The target is Regulator of ribonuclease activity A from Mannheimia succiniciproducens.

Target sequence: MRIDTSELCDVYLDQVDVVEPIFSSFGGVNEFFGKVTTIKCFENNGLIAEILEEQGEGRVLLVDGGGAVRRALIDAELAQLAADNGWEGIIVYGAVRQLSRLENINIGIHALAPIPVGADEDTQGESDIPVNFGGVTFFPEDYVYADLTGIILSQEPLELEELGEE

Starting minibinder sequence: MSPWLMENFVLMTLADQVRFLRYLLAKGEREAGGNETEAQREDREANEAMLRIVEPLHAIQMRLEGKR

Backbone model:
Amino acid sequence: MRIDTSELCDVYLDQVDVVEPIFSSFGGVNEFFGKVTTIKCFENNGLIAEILEEQGEGRVLLVDGGGAVRRALIDAELAQLAADNGWEGIIVYGAVRQLSRLENINIGIHALAPIPVGADEDTQGESDIPVNFGGVTFFPEDYVYADLTGIILSQEPLELEELGEE
Amino acid sequence: MSPWLMENFVLMTLADQVRFLRYLLAKGEREAGGNETEAQREDREANEAMLRIVEPLHAIQMRLEGKR
């Protein structure tokens, strides 16, 4: 199902939070949406890997990396794992690497910046807690919508059928 | 509440702070399963105390902004 965050904002502005425009798209999918799953971690991606091994079932992973961009939290292996397991996308308040591979993987990826240095692999951090970045708070089980224009968040699923067919 | 979570909390709106504290209290209850450790009890009590402060502030904000 295709989405357009600009159209969603035209219809649902009073129901959505608009994430600050600090992210760039790096994945092979340009628009995606799903139910929020959260991690907060710092320069370690072991917990991210554990969560992405679960069946995504159309979820989107929100990673609060503290905005640190000195080590990439997501690389091509993790992105491919997520795609293989049915995750719709990953939004990282932090950095990613291996961009030429990421753009060919069937998953949405938003992040602050690229950096070639990888993260430590310890399972540092916490999952299933609300995370705050981009001027909004992402609660687990909320809904996030992303495309090349931006990212919006809603406590309830938006009615996509009112915008046309599925 | 850990310093890590407090860093996020202070950036939130009052509405989000109320929702955040309620979320943490519900999560803590699920994880404890009726059998709290000392650390879990301390976290719960701190979150409950903070909620008792933030909820009335949010209610006042809503009234002043003409919401509800």

All structures and effects described here come from computation, and none has been measured in an experiment.

## M12S and D16Q

What happens with M12S and D16Q, at two binder residues that touch the target's Thr137, Asp16 also through a hydrogen bond?

The modelled interface deteriorates. Ser12 and Gln16 both hydrogen-bond to Thr137, so an extra polar contact is not enough. Losing methionine's nonpolar surface or aspartate's charge may be the cost.

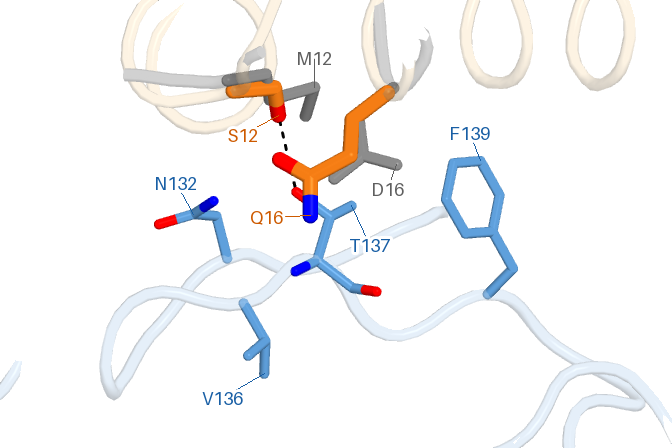
M12S and D16Q, with old side chains gray, new ones orange, and target residues including Thr137 and Phe139 blue. Dashes in these pictures mark polar contacts in a single prediction; the text counts only contacts that most of the models share.

## M12G and Y23K

The binder's Tyr23 hydrogen-bonds to target Asp128 and lies against Pro130, Phe139 and Pro140. How does Y23K fare together with M12G, beside target Thr137?

This mutant is predicted to bind far more weakly, and it cannot be placed reliably on the target. Both swaps probably give up nonpolar contact, and glycine may loosen the binder's loop.

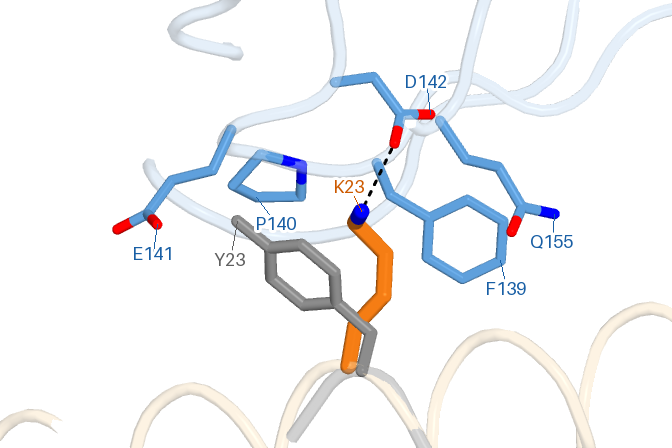
Y23K near target Phe139, Pro140 and Asp142, with the old binder laid onto the new pose.

## W4Y and F20N

What do W4Y and F20N do, given that Trp4 rests on target Lys40, Cys41, Gln124 and Gly125, and Phe20 on target Pro130 and Phe139?

Predicted binding stays about the same. Tyr4 still meets Lys40 and Gly125 and hydrogen-bonds to Gln124, while Asn20 touches only Phe139. The binder's Glu7 gains a salt bridge to Lys40, so gains and losses may cancel.

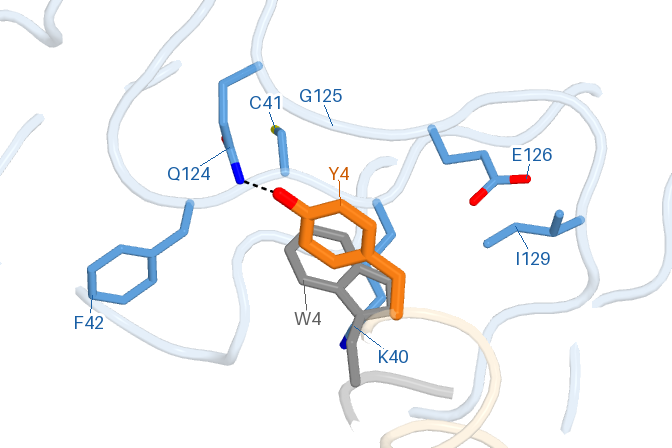
W4Y among target Lys40, Cys41, Gln124 and Gly125.

## N8D, Y23V and K27N

The binder's Asn8 touches target Asn132, while Tyr23 and Lys27 both meet target Asp128. What follows from N8D, Y23V and K27N?

The mutant comes out level with the parent sequence in the prediction. Asp8 forms a salt bridge with target Lys40, perhaps offset by repulsion from target Asp64. Val23 retains contact with target Pro130 and Phe139, and a hydrogen bond from Asn27 to the Asp128 backbone may make up for those tyrosine made.

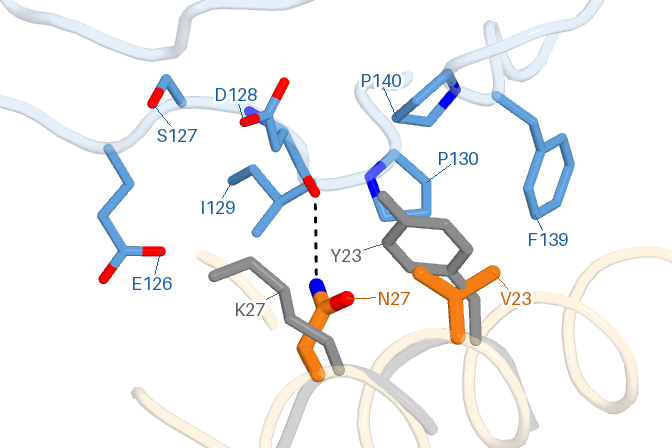
Y23V and K27N beside target Asp128, Pro130 and Phe139.

## N8S, Y23F and D43E

N8S shortens the side chain at target Asn132, Y23F removes the hydroxyl at target Asp128, and D43E lies off the interface. What is their joint effect?

The modelled interface is about as good as before. Ser8 only grazes the target, but Phe23 sits against target Ile129, Pro130 and Pro140, suggesting that nonpolar contact can suffice there.

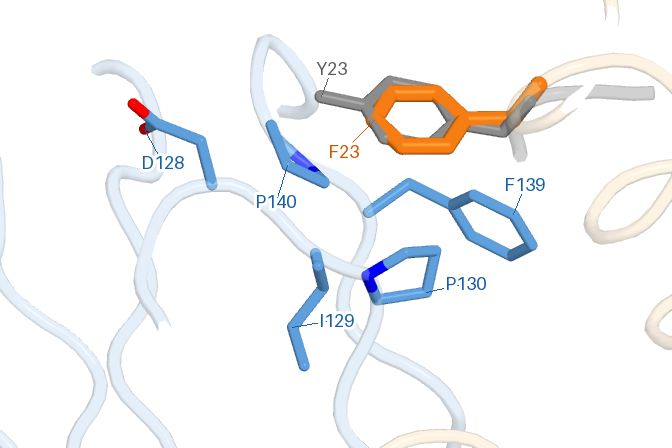
Y23F with target Asp128, Ile129, Pro130 and Pro140.

## N8W

How does the binder respond to N8W alone, where Asn8 touches target Asn132?

The swap is predicted to weaken binding severely, leaving no trustworthy arrangement of the complex. The likely reason is that the large indole ring has no room between the binder's first helix and the target's strands.

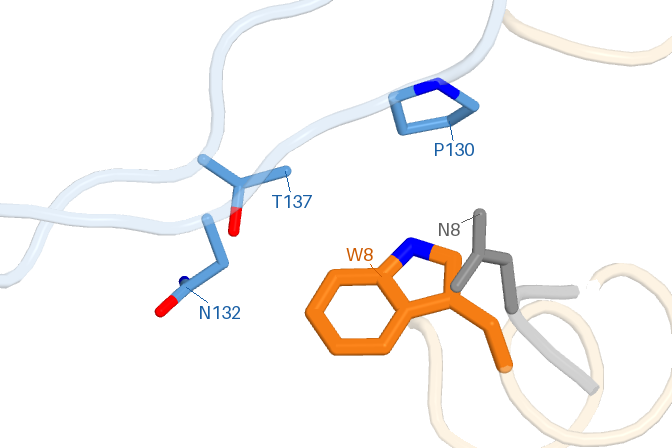
N8W near target Pro130, Asn132 and Thr137, with the old binder laid onto the new pose.

## W4S, F20V and K27H

What about W4S, F20V and K27H, which replace the ring at target Lys40 and Gln124, the ring at Pro130 and Phe139, and the lysine at Asp128?

This mutant comes out behind in the prediction. Val20 keeps both target partners and His27 hydrogen-bonds to Asp128, but Ser4 reaches only Lys40. Losing tryptophan's broad surface is a plausible cause, though that swap is not isolated.

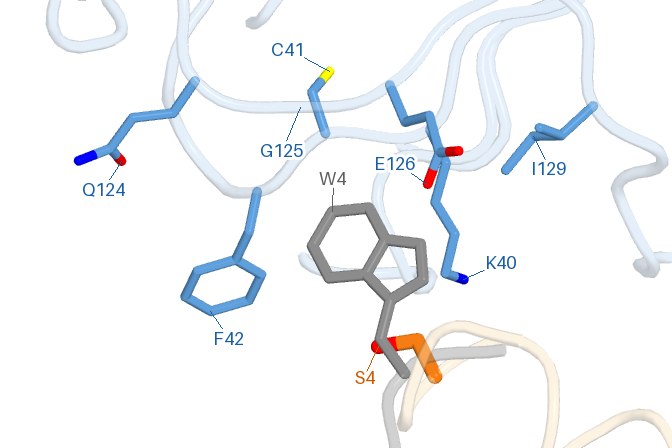
W4S facing target Lys40, Cys41, Gln124 and Gly125.

## F20A

The binder's Phe20 leans on target Pro130 and Phe139. What does F20A do by itself?

The modelled interface improves greatly, and this mutant becomes the parent sequence. Ala20 touches only Phe139, but the first helix gains contacts: Trp4 with target Phe42, Leu5 with target Pro130 and Glu7 with target Lys40. The bulky ring probably keeps the binder from seating well. The earlier mutants with smaller residues here also replace Trp4, which may mask any benefit.

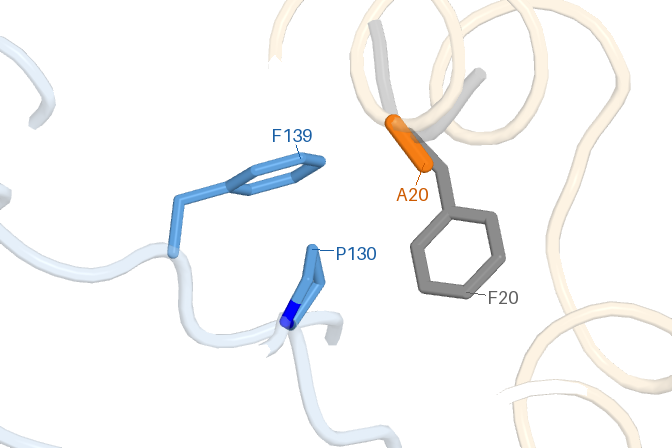
F20A opposite target Pro130 and Phe139.

## N8S and Y23H

The binder's Asn8 now touches target Lys40, Val131 and Asn132 and hydrogen-bonds to Asp64 and the Asn132 backbone, while Tyr23 still bonds to target Asp128. How do N8S and Y23H fare?

Together they are predicted to impair binding. Ser8 touches only Val131, and His23 lies on target Pro130 and Pro140. Losing hydrogen bonds at both sites at once may be responsible, but neither swap can be blamed alone.

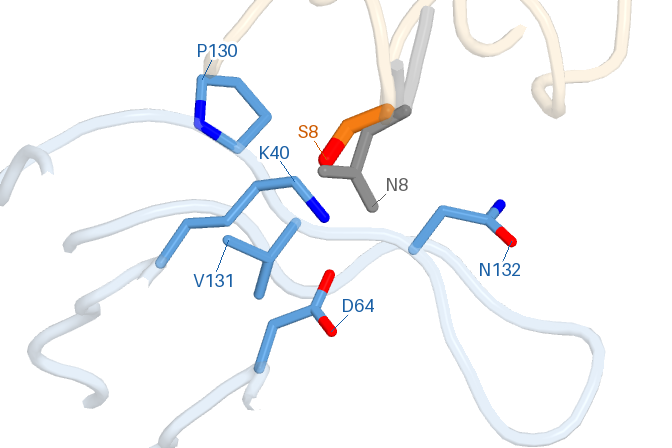
N8S with target Lys40, Asp64, Val131 and Asn132.

## W4T, M12L and R19Q

Trp4 spans target Lys40 to Phe42 and Gln124 to Glu126, Met12 touches target Thr137, and Arg19 forms a salt bridge with target Asp142. What comes of W4T, M12L and R19Q?

The mutant falls far behind in the prediction, with no dependable placement on the target. Removing a broad aromatic contact and a charge pair together is probably too much.

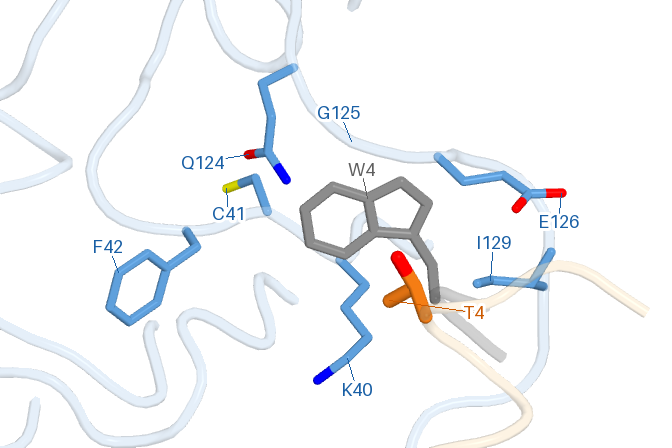
W4T with target Lys40, Phe42, Gln124 and Glu126.

## L5A, R22K and I53E

The binder's Leu5 touches target Ile129 and Pro130, whereas its Arg22 and Ile53 make no lasting target contact. What happens with L5A, R22K and I53E?

This mutant is predicted to bind more tightly, and all three swaps enter the parent sequence. Ala5 keeps Ile129, while the binder's Met12, Ala20 and Leu24 gather around Pro130, although some polar contact with target Asp128 is lost. A smaller residue at position 5 may let the binder settle closer, but the other swaps could contribute.

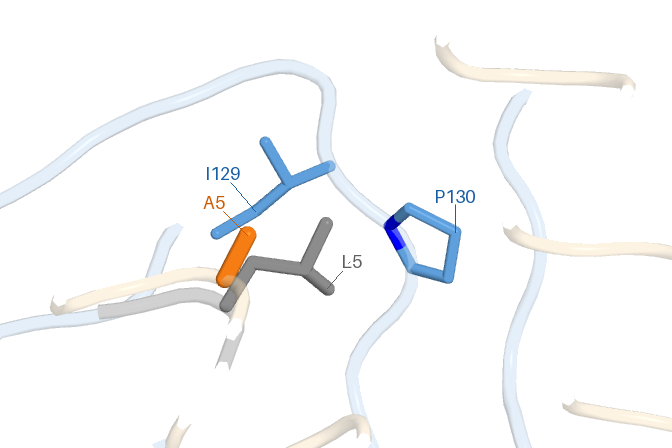
L5A next to target Ile129 and Pro130.

## N8F and Y23I

What is the effect of N8F and Y23I, where Asn8 hydrogen-bonds to target Asp64 and Asn132, and Tyr23 to target Asp128?

The modelled interface deteriorates sharply. Ile23 covers target Pro130, Phe139 and Pro140, but Phe8 scarcely meets the target, and the binder's Leu11, Met12 and Asp16 lose contacts. As with N8W, a large ring at position 8 seems to disturb the fit, though Y23I may share the blame.

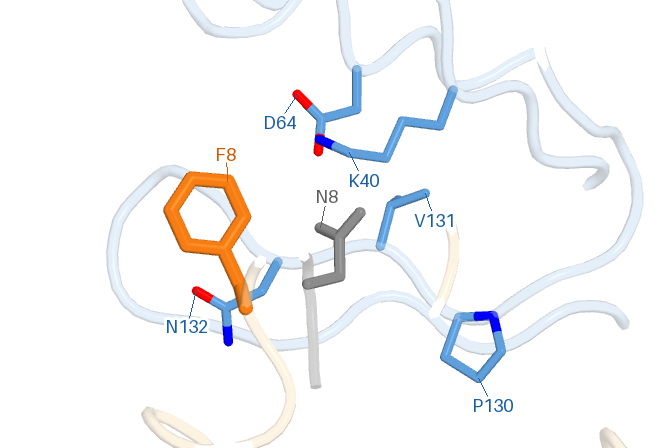
N8F near target Lys40, Asp64 and Asn132.

## R19Y and K27H

The binder's Arg19 pairs with target Asp142 and lies along Phe139 and Gln155, while its Lys27 now pairs with target Glu126. What do R19Y and K27H change?

They are predicted to weaken binding greatly. Tyr19 keeps Phe139 and Gln155 and His27 brushes target Asp128, but both salt bridges disappear. Since an earlier mutant tolerates K27N, the charge of Arg19 is probably the greater loss.

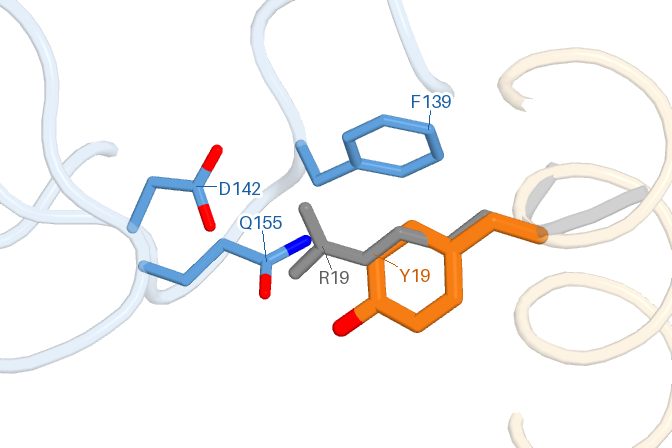
R19Y with target Phe139, Asp142 and Gln155.

## Y23H

Tyr23 hydrogen-bonds to target Asp128 and rests on Pro130 and Pro140. How does Y23H do alone?

Predicted binding is essentially unchanged. His23 holds both prolines and bonds to the Asp128 backbone, and the binder's Arg30 gains a salt bridge to that aspartate. The smaller ring appears to do much the same job.

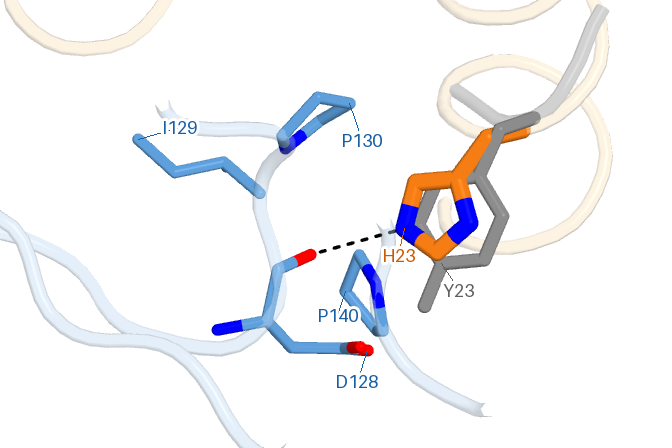
Y23H beside target Asp128, Pro130 and Pro140.

## N8S and N47D

What if N8S, at the asparagine bonded to target Asp64 and Asn132, comes with N47D, off the interface in the binder's third helix?

The pair is predicted to strengthen binding and joins the parent sequence. Ser8 touches just target Val131, and Asp47 makes no steady contact, so the contacts do not explain the gain. Earlier mutants containing N8S finish level or behind, so serine cannot simply take the credit.

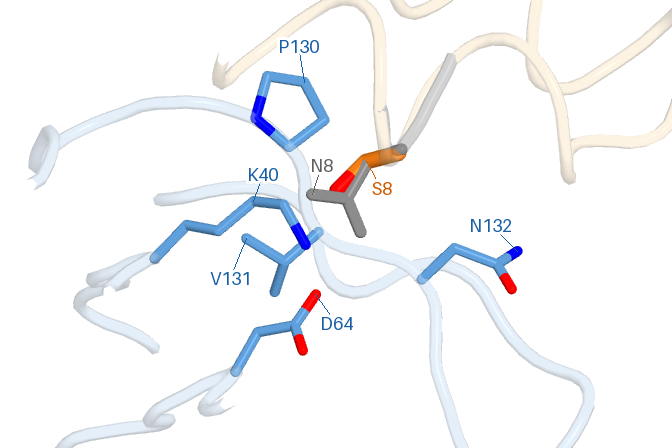
N8S among target Asp64, Val131 and Asn132.

## L11K and Y23H

The binder's Leu11 touches target Asn132, and its Tyr23 meets target Asp128, Pro130 and Pro140. Where do L11K and Y23H leave the design?

It comes out neither ahead nor behind in the prediction. His23 again keeps the prolines, and Lys11 keeps Asn132 but approaches the positive charge of target Lys40. A salt bridge from the binder's Lys27 to target Glu126 may compensate.

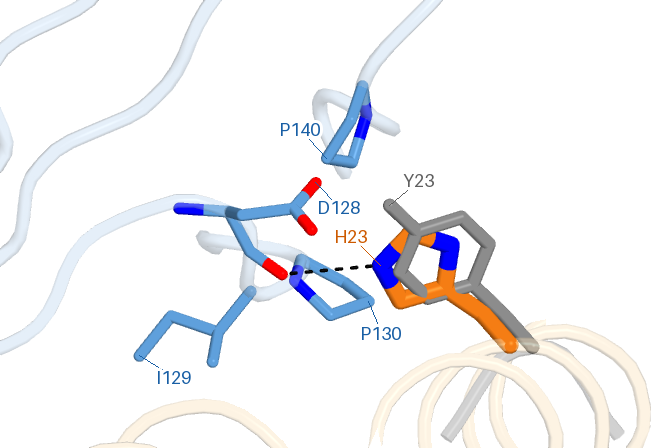
Y23H with target Asp128, Ile129, Pro130 and Pro140.

## S2N and Y23F

Ser2 hydrogen-bonds to target Glu126, as Tyr23 does to target Asp128. What results from S2N and Y23F?

The mutant is predicted to bind about as tightly as the parent sequence. Asn2 and Phe23 touch the same partners without those bonds. Either the bonds add little, or a salt bridge gained between the binder's Lys27 and Asp128 replaces them.

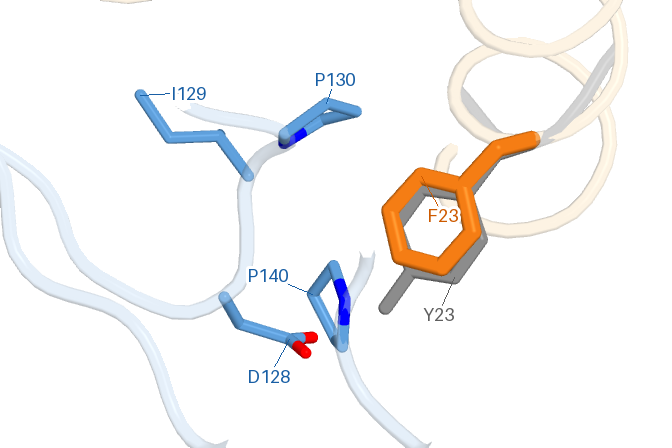
Y23F near target Asp128, Pro130 and Pro140.

## Y23F, D43T and A46S

How does Y23F, at the hydrogen bond to target Asp128, combine with D43T and A46S, two third-helix swaps off the interface?

The modelled interface holds steady. Phe23 stays against target Asp128, Pro130 and Pro140, while the binder's Lys27 gains polar contacts with target Ser127 and Asp128. The tyrosine hydroxyl again seems dispensable.

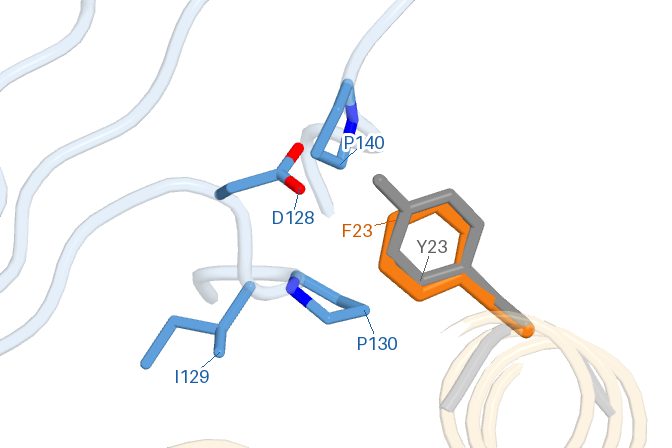
Y23F alongside target Asp128, Ile129, Pro130 and Pro140.

## What the predictions favor

The best design carries L5A, N8S, F20A, R22K, N47D and I53E, and is predicted to bind far more tightly than the starting binder, with a confidently modelled interface.

Its sequence: MSPWAMESFVLMTLADQVRALKYLLAKGEREAGGNETEAQREDREADEAMLREVEPLHAIQMRLEGKR

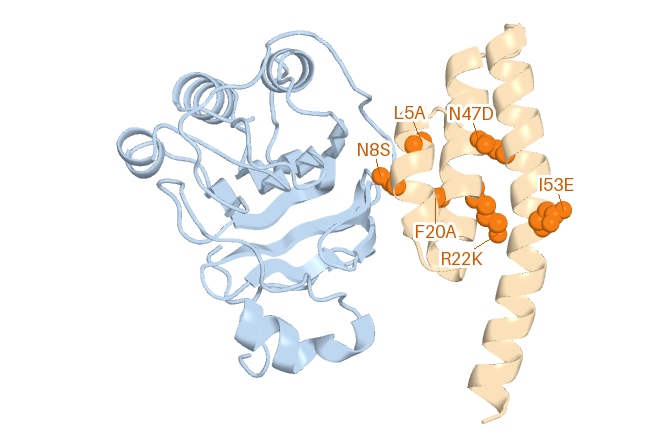
The whole final complex, with the target pale blue, the binder pale orange and side chains that differ from the start as orange spheres.

So what does this target want from a binder? The predictions favor two helices fitted closely around target Pro130 and Phe139. The main anchors appear to be a large aromatic residue at binder position 4, spread over target Lys40 to Phe42 and Gln124 to Glu126, and Arg19, paired with target Asp142. The binder's Met12 and Asp16 are also worth keeping against target Thr137, although the evidence for all four positions comes from combined swaps.

Between the anchors, small side chains are favored: most clearly alanine at position 20, and less certainly alanine at 5 and serine or asparagine at 8. Position 23 accepts tyrosine, phenylalanine or histidine against the target's prolines. The things to avoid are large rings at positions 8 and 20, small polar residues at 4, loss of the positive charge at 19, and glycine at 12 combined with lysine at 23.